Biochemist: The target is the HARP domain of bovine SWI/SNF-related matrix-associated actin-dependent regulator of chromatin subfamily A-like protein 1.

Target, whose residues take no prefix: VVGSQQGRCIRNGERFQVKIGYNEALIAVFKSLPSRSYDPATKTWNFSMTDYGPLMKAAQRLPGITLQPLE

Starting antibody Fv, numbered sequentially along its heavy (H:) and light (L:) chains: VH: EVQLVQSGAEVKKPGASVKVSCKASGYTLTDYSMHWVRQAPGQGLEWIGYIDPAYGKTTYRRKFQGRVTMTADTSTSTVYMELSSLRSEDTAVYYCAREDGNLNAFDYWGQGTLVTVSS VL: DVQVTQSPSSLSASVGDRVTITCRSSQSSLFPFLKTTASWYLHKPGKAPQLLIYETSKRASGVPDRFSGSGSGTDFTLTISSLQPEDFATYYCQQEYVNRYTFGQGTKVEIK

In silico complex, binder last:
Amino acid sequence: VVGSQQGRCIRNGERFQVKIGYNEALIAVFKSLPSRSYDPATKTWNFSMTDYGPLMKAAQRLPGITLQPLE
Amino acid sequence: EVQLVQSGAEVKKPGASVKVSCKASGYTLTDYSMHWVRQAPGQGLEWIGYIDPAYGKTTYRRKFQGRVTMTADTSTSTVYMELSSLRSEDTAVYYCAREDGNLNAFDYWGQGTLVTVSS
Amino acid sequence: DVQVTQSPSSLSASVGDRVTITCRSSQSSLFPFLKTTASWYLHKPGKAPQLLIYETSKRASGVPDRFSGSGSGTDFTLTISSLQPEDFATYYCQQEYVNRYTFGQGTKVEIK
């Protein structure tokens, strides 16, 4: 893998947003999460905190990306 | 009101190319991905691929890789699908369809474009 | 590519009948801890397909409550609780796997 795409999670109450540039494999993960919410105007995805564990677990298994965990 | 209006029917010979347009209205084109789906006579629906107009990113069903090109013109709110090296089995009605990311499904469809490939 | 098989391929039914269509895919989700969903479409000759069900069980806007969906893993079901004259059509399930979409071969529901 050449390079690693960096992103991070931002929590807002009971939901969190993933801040990362376009990544096809990660979008496939987002589509498989039941709490996904997509904002077309900002091109951003957010989720219930109940999907944080599965999302981070999946992202750790994808090559070429790193998501900083929530504090 | 969301509408997807496609270009008119085409008759082509084998080996030629066809370019079908899909003009979107009632929403901002770059907010949603646009898919193409076809139905050959007596057959079911077959997904071809999609374009994300915000990024110009495309994903195609593997059997069409190398023969299909999807493009978007945001200034005219129009998506195009070009299929090359046409064969008789490419005769079908071609639909554009909008994907809503929240649904992971196609919520609005064009009226369809009949493409006939005959010698 | 994921293969999606519907059963039955066709059926004959009367107005008022309960109709059940099944959909099975060759793949579940990318990771076992993620959920797989299906969507369902209605298609009549000369018309564009119409979304009925998304995320396995959620009805699209304007879809009557006689349509319901269920399932998990690789097996999904569309149920029409009381068939109406306008429901005679071909029904397609659809699944997404790694940003690629596959329709089932379709189920034609015909008047008996």

Structural biologist: All structures and binding outcomes here are predictions from modelled interfaces, not measurements.

Biochemist: With the starting antibody as the reference, what do H:Asp52 to Met and L:Glu55 to Asp do?

Structural biologist: The model finds binding about as likely as before, so the reference stays. Methionine rests against Tyr22, which the aspartate only grazes, and the shorter L:Asp55 keeps the salt bridge to Arg36. However, H:Tyr55 loses Tyr22, so gains and losses may cancel.

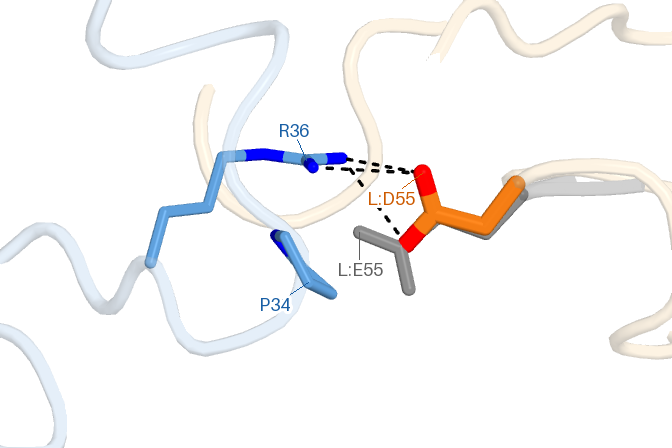
L:Glu55 to Asp near Pro34 and Arg36, with the old side chain gray, the new one orange and target residues blue. The close-ups each come from a single predicted structure, whose polar contacts are dashed; a bond that most other predictions lack is treated as absent in the text.

Biochemist: What about L:Glu96 to Asp?

Structural biologist: This design is predicted less likely to bind and is dropped. Glutamate lies against Lys31, whereas aspartate, a carbon shorter, hardly reaches it here. New salt bridges form elsewhere, but H:Gly101 loses its backbone hydrogen bond to Arg36.

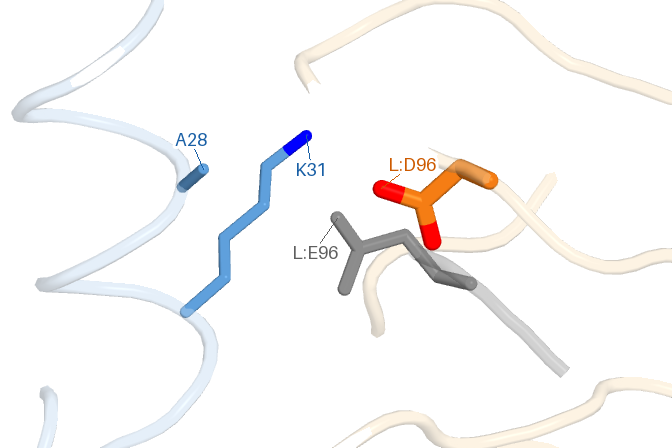
L:Glu96 to Asp beside target Ala28 and Lys31.

Biochemist: And L:Asn99 to Leu?

Structural biologist: Binding becomes more likely, by the model, making this the reference. Asparagine hydrogen-bonds to Lys31 and the Glu24 backbone; leucine instead nestles against Glu24, Ile27, Ala28 and Lys31. Nonpolar contact along this helix may repay the lost bonds, while H:Asn104 picks up a hydrogen bond to Lys31.

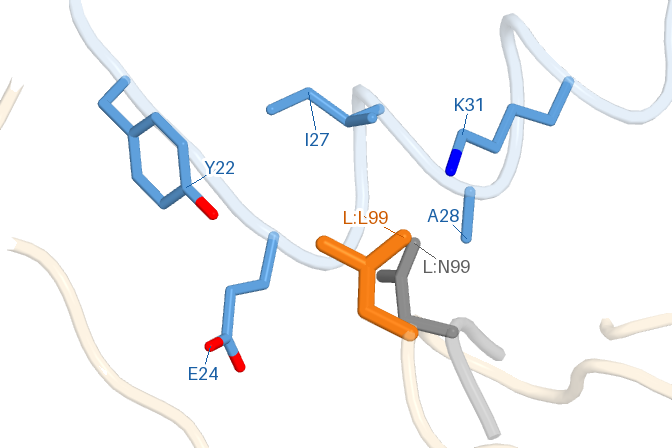
L:Asn99 to Leu among target Glu24, Ile27, Ala28 and Lys31.

Biochemist: How does a design with H:Thr30 to Asp, H:Asn102 to Asp and L:Phe31 to Tyr fare?

Structural biologist: It is far less likely to bind in the model, and is discarded. H:Asp30 lacks threonine's backbone hydrogen bond to Lys43, H:Asp102 lets go of Tyr38, and L:Tyr31 trades Ala58 and Arg61 for Ala25. The antibody also shifts on the target, and no substitution can be blamed individually.

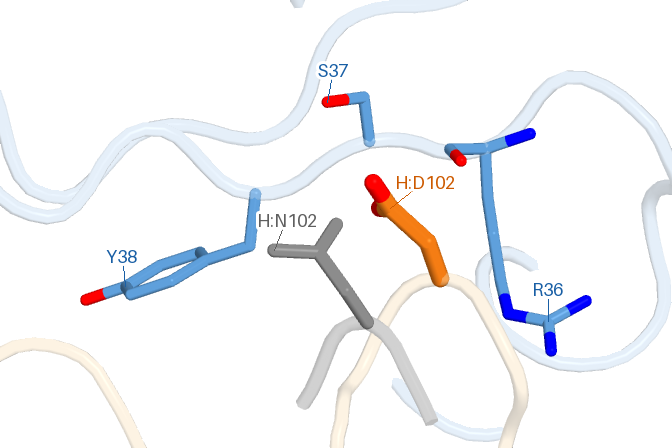
H:Asn102 to Asp beside target Arg36, Ser37 and Tyr38.

Biochemist: What happens with H:Asn102 to Ser?

Structural biologist: The predicted chance of binding falls sharply, so asparagine stays. It contacts Tyr38 and makes backbone hydrogen bonds with Arg36 and Tyr38. Serine may be too short to support this arrangement, but the model cannot place this antibody reliably, leaving its contacts unknown.

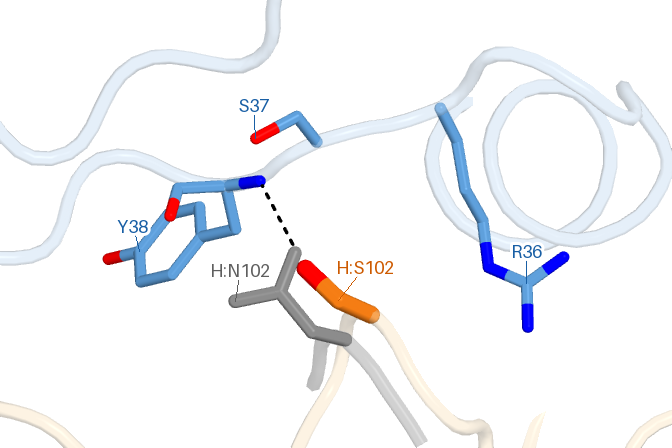
H:Asn102 to Ser with target Arg36, Ser37 and Tyr38.

Biochemist: And H:Tyr55 to Asp with L:Phe31 to Pro?

Structural biologist: The model makes this design much less likely to bind, and the reference holds. H:Tyr55 normally leans on Tyr22, and L:Phe31 on Ala58, Arg61 and Leu62. Removing both rings plausibly weakens those patches, though there is no dependable structure to confirm it.

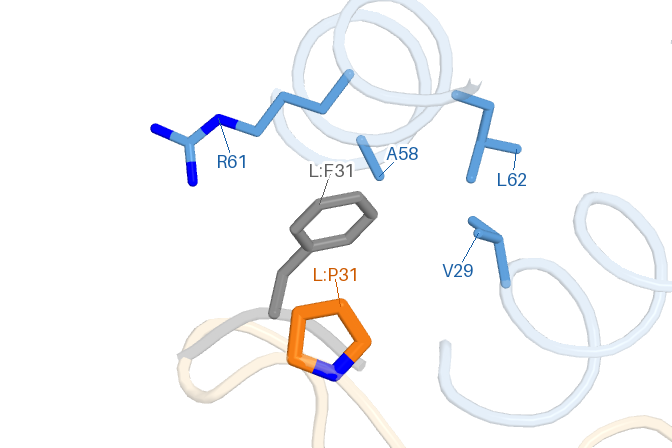
L:Phe31 to Pro near target Val29, Ala58, Arg61 and Leu62.

Biochemist: What does H:Asp31 to Ile do?

Structural biologist: It lowers the predicted likelihood of binding and is not kept. Isoleucine retains the Pro40 contact and adds a backbone hydrogen bond to Lys43, so local contacts do not explain the result. Losing negative charge near Lys43 may matter, as may the lost bond between H:Asn104 and Lys31.

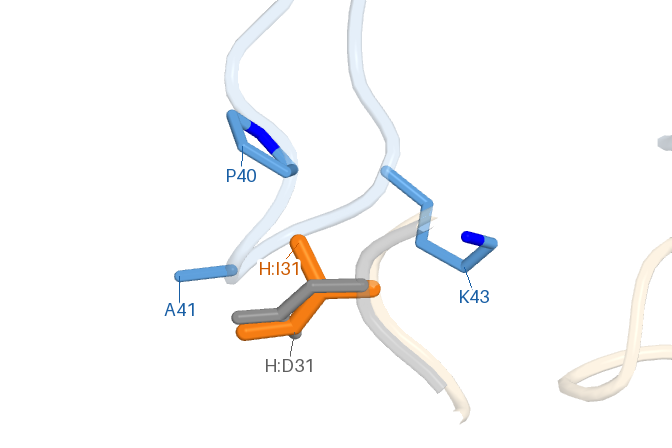
H:Asp31 to Ile beside target Pro40, Ala41 and Lys43.

Biochemist: What about H:Gly101 to Tyr, H:Asn102 to Asp and L:Glu96 to Asp together?

Structural biologist: This design is more likely to bind, by the model, and becomes the reference. In CDR-H3, tyrosine keeps glycine's backbone bond to Arg36 and adds a ring against Lys31, Tyr38 and Trp45. H:Asp102 preserves the hydrogen bonds but no longer rests against Tyr38. L:Asp96, unfavorable alone earlier, now forms a salt bridge with Lys31, suggesting that its value depends on its neighbors.

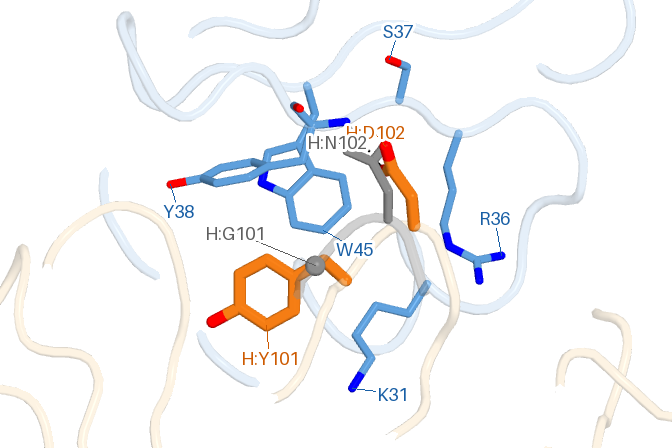
H:Gly101 to Tyr and H:Asn102 to Asp among target Lys31, Arg36, Tyr38 and Trp45.

Biochemist: And H:Leu103 to Asp with L:Leu99 to Glu?

Structural biologist: Binding is predicted to be far less likely, so neither carries forward. H:Leu103 only brushes Arg36, while L:Leu99 sits against Glu24, Ile27 and Lys31. A new acid beside Glu24 could be repelled, but without a trustworthy placement that remains conjecture.

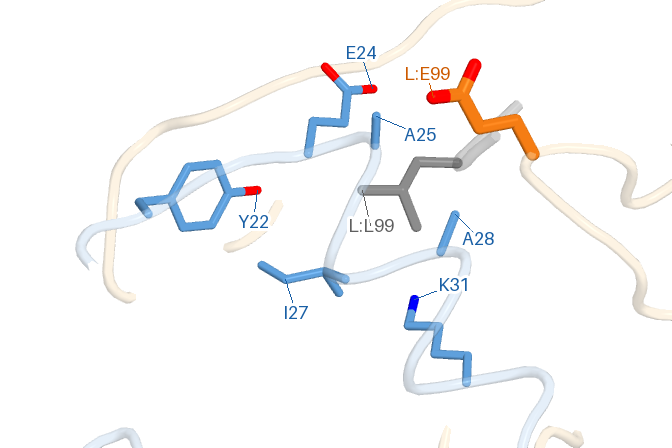
L:Leu99 to Glu near target Glu24, Ile27, Ala28 and Lys31.

Biochemist: How about H:Ala54 to Ile and H:Tyr101 to Ile?

Structural biologist: The model judges binding less likely, leaving the reference unchanged. H:Ile101 still meets Tyr38 and Trp45 but misses Lys31, while H:Ile54 touches Tyr38 instead of Lys43. H:Tyr50 also loses its hydrogen bonds to Tyr22 and Glu24. The branched side chains may fit less well, though their effects cannot be separated.

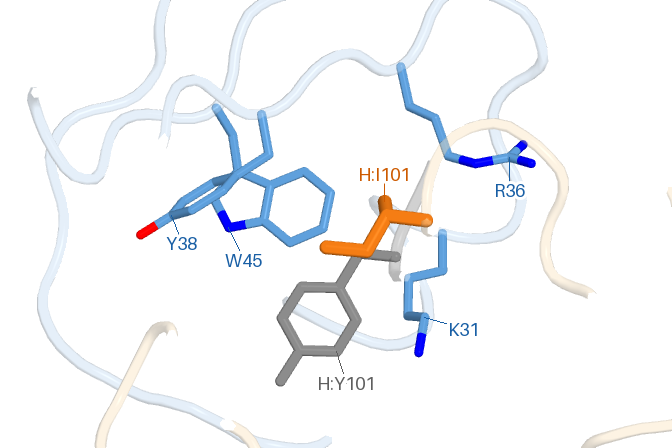
H:Tyr101 to Ile among target Lys31, Arg36, Tyr38 and Trp45.

Biochemist: What follows from L:Pro32 to Gly with L:Leu99 to Asn?

Structural biologist: The pair raises the modelled likelihood of binding and gives a new reference. Asparagine restores its hydrogen bonds to Lys31 and the Glu24 backbone. Neither proline nor glycine holds a lasting target contact, but nearby L:Leu30 now reaches Val29, perhaps because glycine loosens CDR-L1. Since leucine beats asparagine in the earlier setting, the reversal alone cannot be credited.

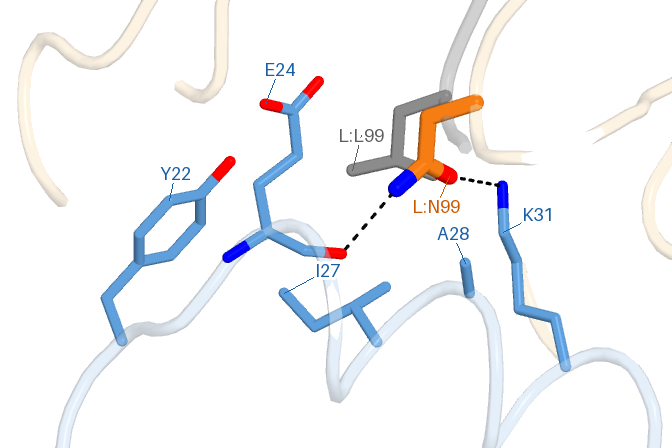
L:Leu99 to Asn beside target Glu24, Ile27, Ala28 and Lys31.

Biochemist: What about H:Asn104 to Trp and L:Phe31 to Glu?

Structural biologist: That design is much less likely to bind, by the model, and is set aside. Tryptophan extends beyond asparagine's Lys31 contact to Ser32 and Arg36. Glutamate forms a salt bridge with Arg61 but gives up phenylalanine's contacts with Ala58 and Leu62, possibly a poor exchange on a largely nonpolar patch.

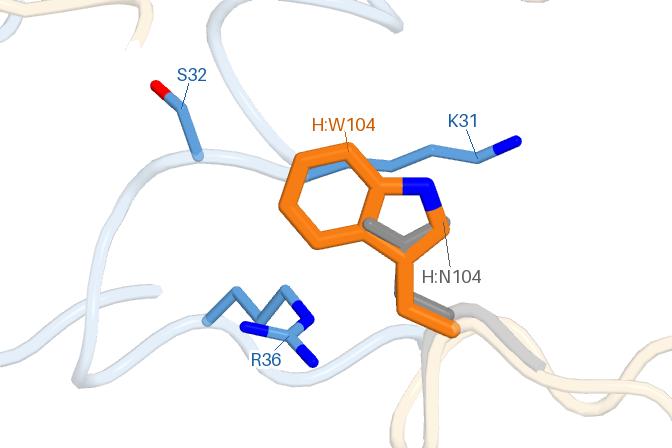
H:Asn104 to Trp near target Lys31, Ser32 and Arg36.

Biochemist: And H:Asn104 to Trp with H:Thr59 to Met?

Structural biologist: Predicted binding is again far less likely, so the reference stands. Methionine loses threonine's hydrogen bond to Glu24. Tryptophan reaches the same residues as before, while H:Tyr101 loses Lys31. Its presence in both designs suggests crowding around that lysine, although neither isolates it.

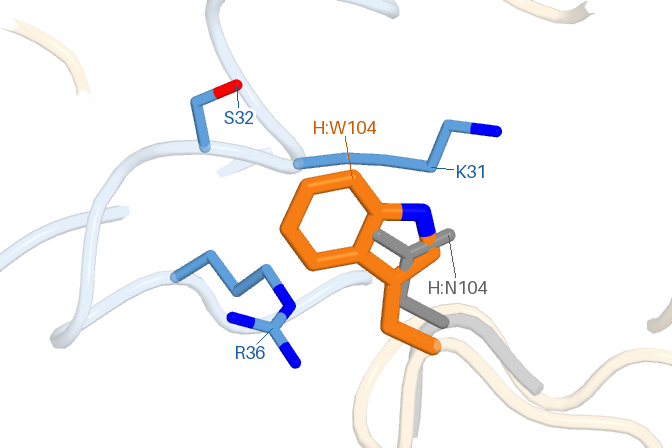
H:Asn104 to Trp with target Lys31, Ser32 and Arg36.

Biochemist: What does H:Asp102 to Asn do?

Structural biologist: It makes binding slightly more likely in the model, and this design becomes the reference. Both residues hydrogen-bond with Arg36 and Tyr38, but asparagine also settles against Tyr38. A neutral amide may suit that close approach a little better than a charge.

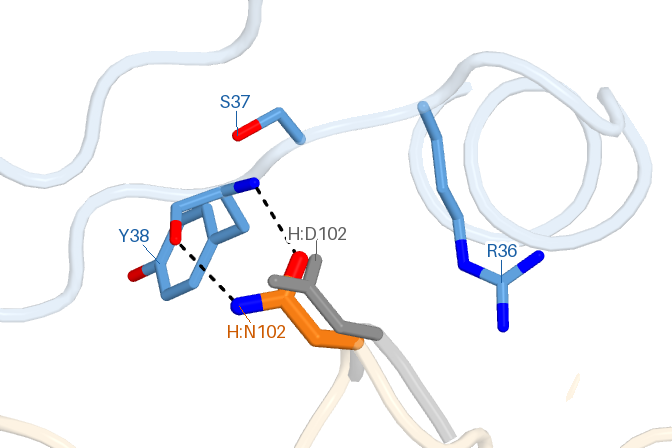
H:Asp102 to Asn beside target Arg36, Ser37 and Tyr38.

Biochemist: And H:Tyr101 to Gly?

Structural biologist: By the model, binding becomes far less likely, so tyrosine stays. Glycine keeps the backbone bond to Arg36 but has no side chain to meet Ile27, Lys31, Tyr38 and Trp45. L:Asp96 and L:Asn99 also lose their bonds to Lys31. This substitution isolates the tyrosine, which may both fill space and position the lysine for its partners.

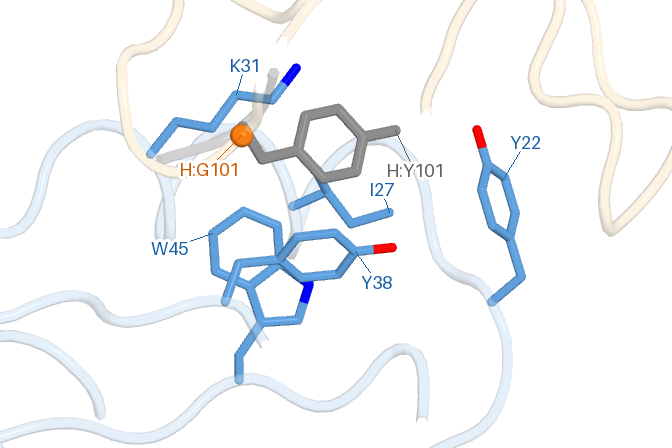
H:Tyr101 to Gly among target Ile27, Lys31, Tyr38 and Trp45.

Biochemist: Which design is best overall?

Structural biologist: The current reference, which differs from the start by H:Gly101 to Tyr, L:Pro32 to Gly and L:Glu96 to Asp. It is predicted far more likely to bind than the starting antibody, with a confidently modelled interface.

Its sequence: VH: EVQLVQSGAEVKKPGASVKVSCKASGYTLTDYSMHWVRQAPGQGLEWIGYIDPAYGKTTYRRKFQGRVTMTADTSTSTVYMELSSLRSEDTAVYYCAREDYNLNAFDYWGQGTLVTVSS VL: DVQVTQSPSSLSASVGDRVTITCRSSQSSLFGFLKTTASWYLHKPGKAPQLLIYETSKRASGVPDRFSGSGSGTDFTLTISSLQPEDFATYYCQQDYVNRYTFGQGTKVEIK

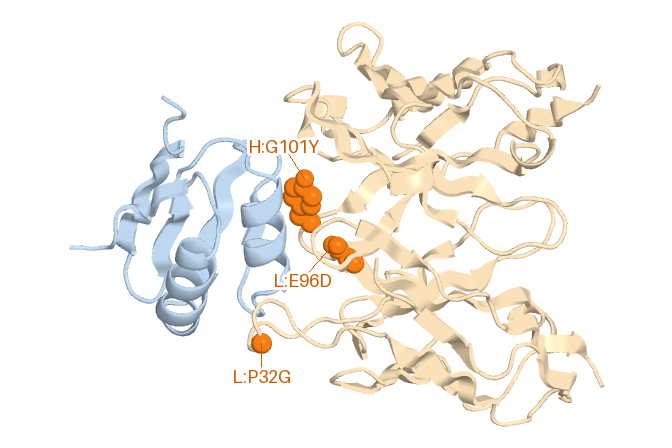
The final complex, with the target pale blue, the antibody pale orange and side chains differing from the start as orange spheres.

Biochemist: What does this target want from a binder?

Structural biologist: The predictions favor a large aromatic, H:Tyr101, against Ile27, Lys31, Tyr38 and Trp45. Around Lys31 they favor acids, H:Glu99 and L:Asp96, and hydrogen-bonding partners, L:Asn99 and L:Tyr101, although L:Leu99 also serves in an earlier setting. The amide of H:Asn102 suits Arg36 and Tyr38, with aspartate slightly behind and serine far behind.

Further out, the favored designs keep aromatic L:Phe31 on the Ala58 and Leu62 patch, H:Tyr55 on Tyr22, polar H:Thr59 at Glu24 and acidic H:Asp31 near Lys43. On the less certain evidence of combined substitutions, the predictions discourage replacing those rings, putting tryptophan in place of H:Asn104, or adding acids in place of H:Leu103 and L:Asn99.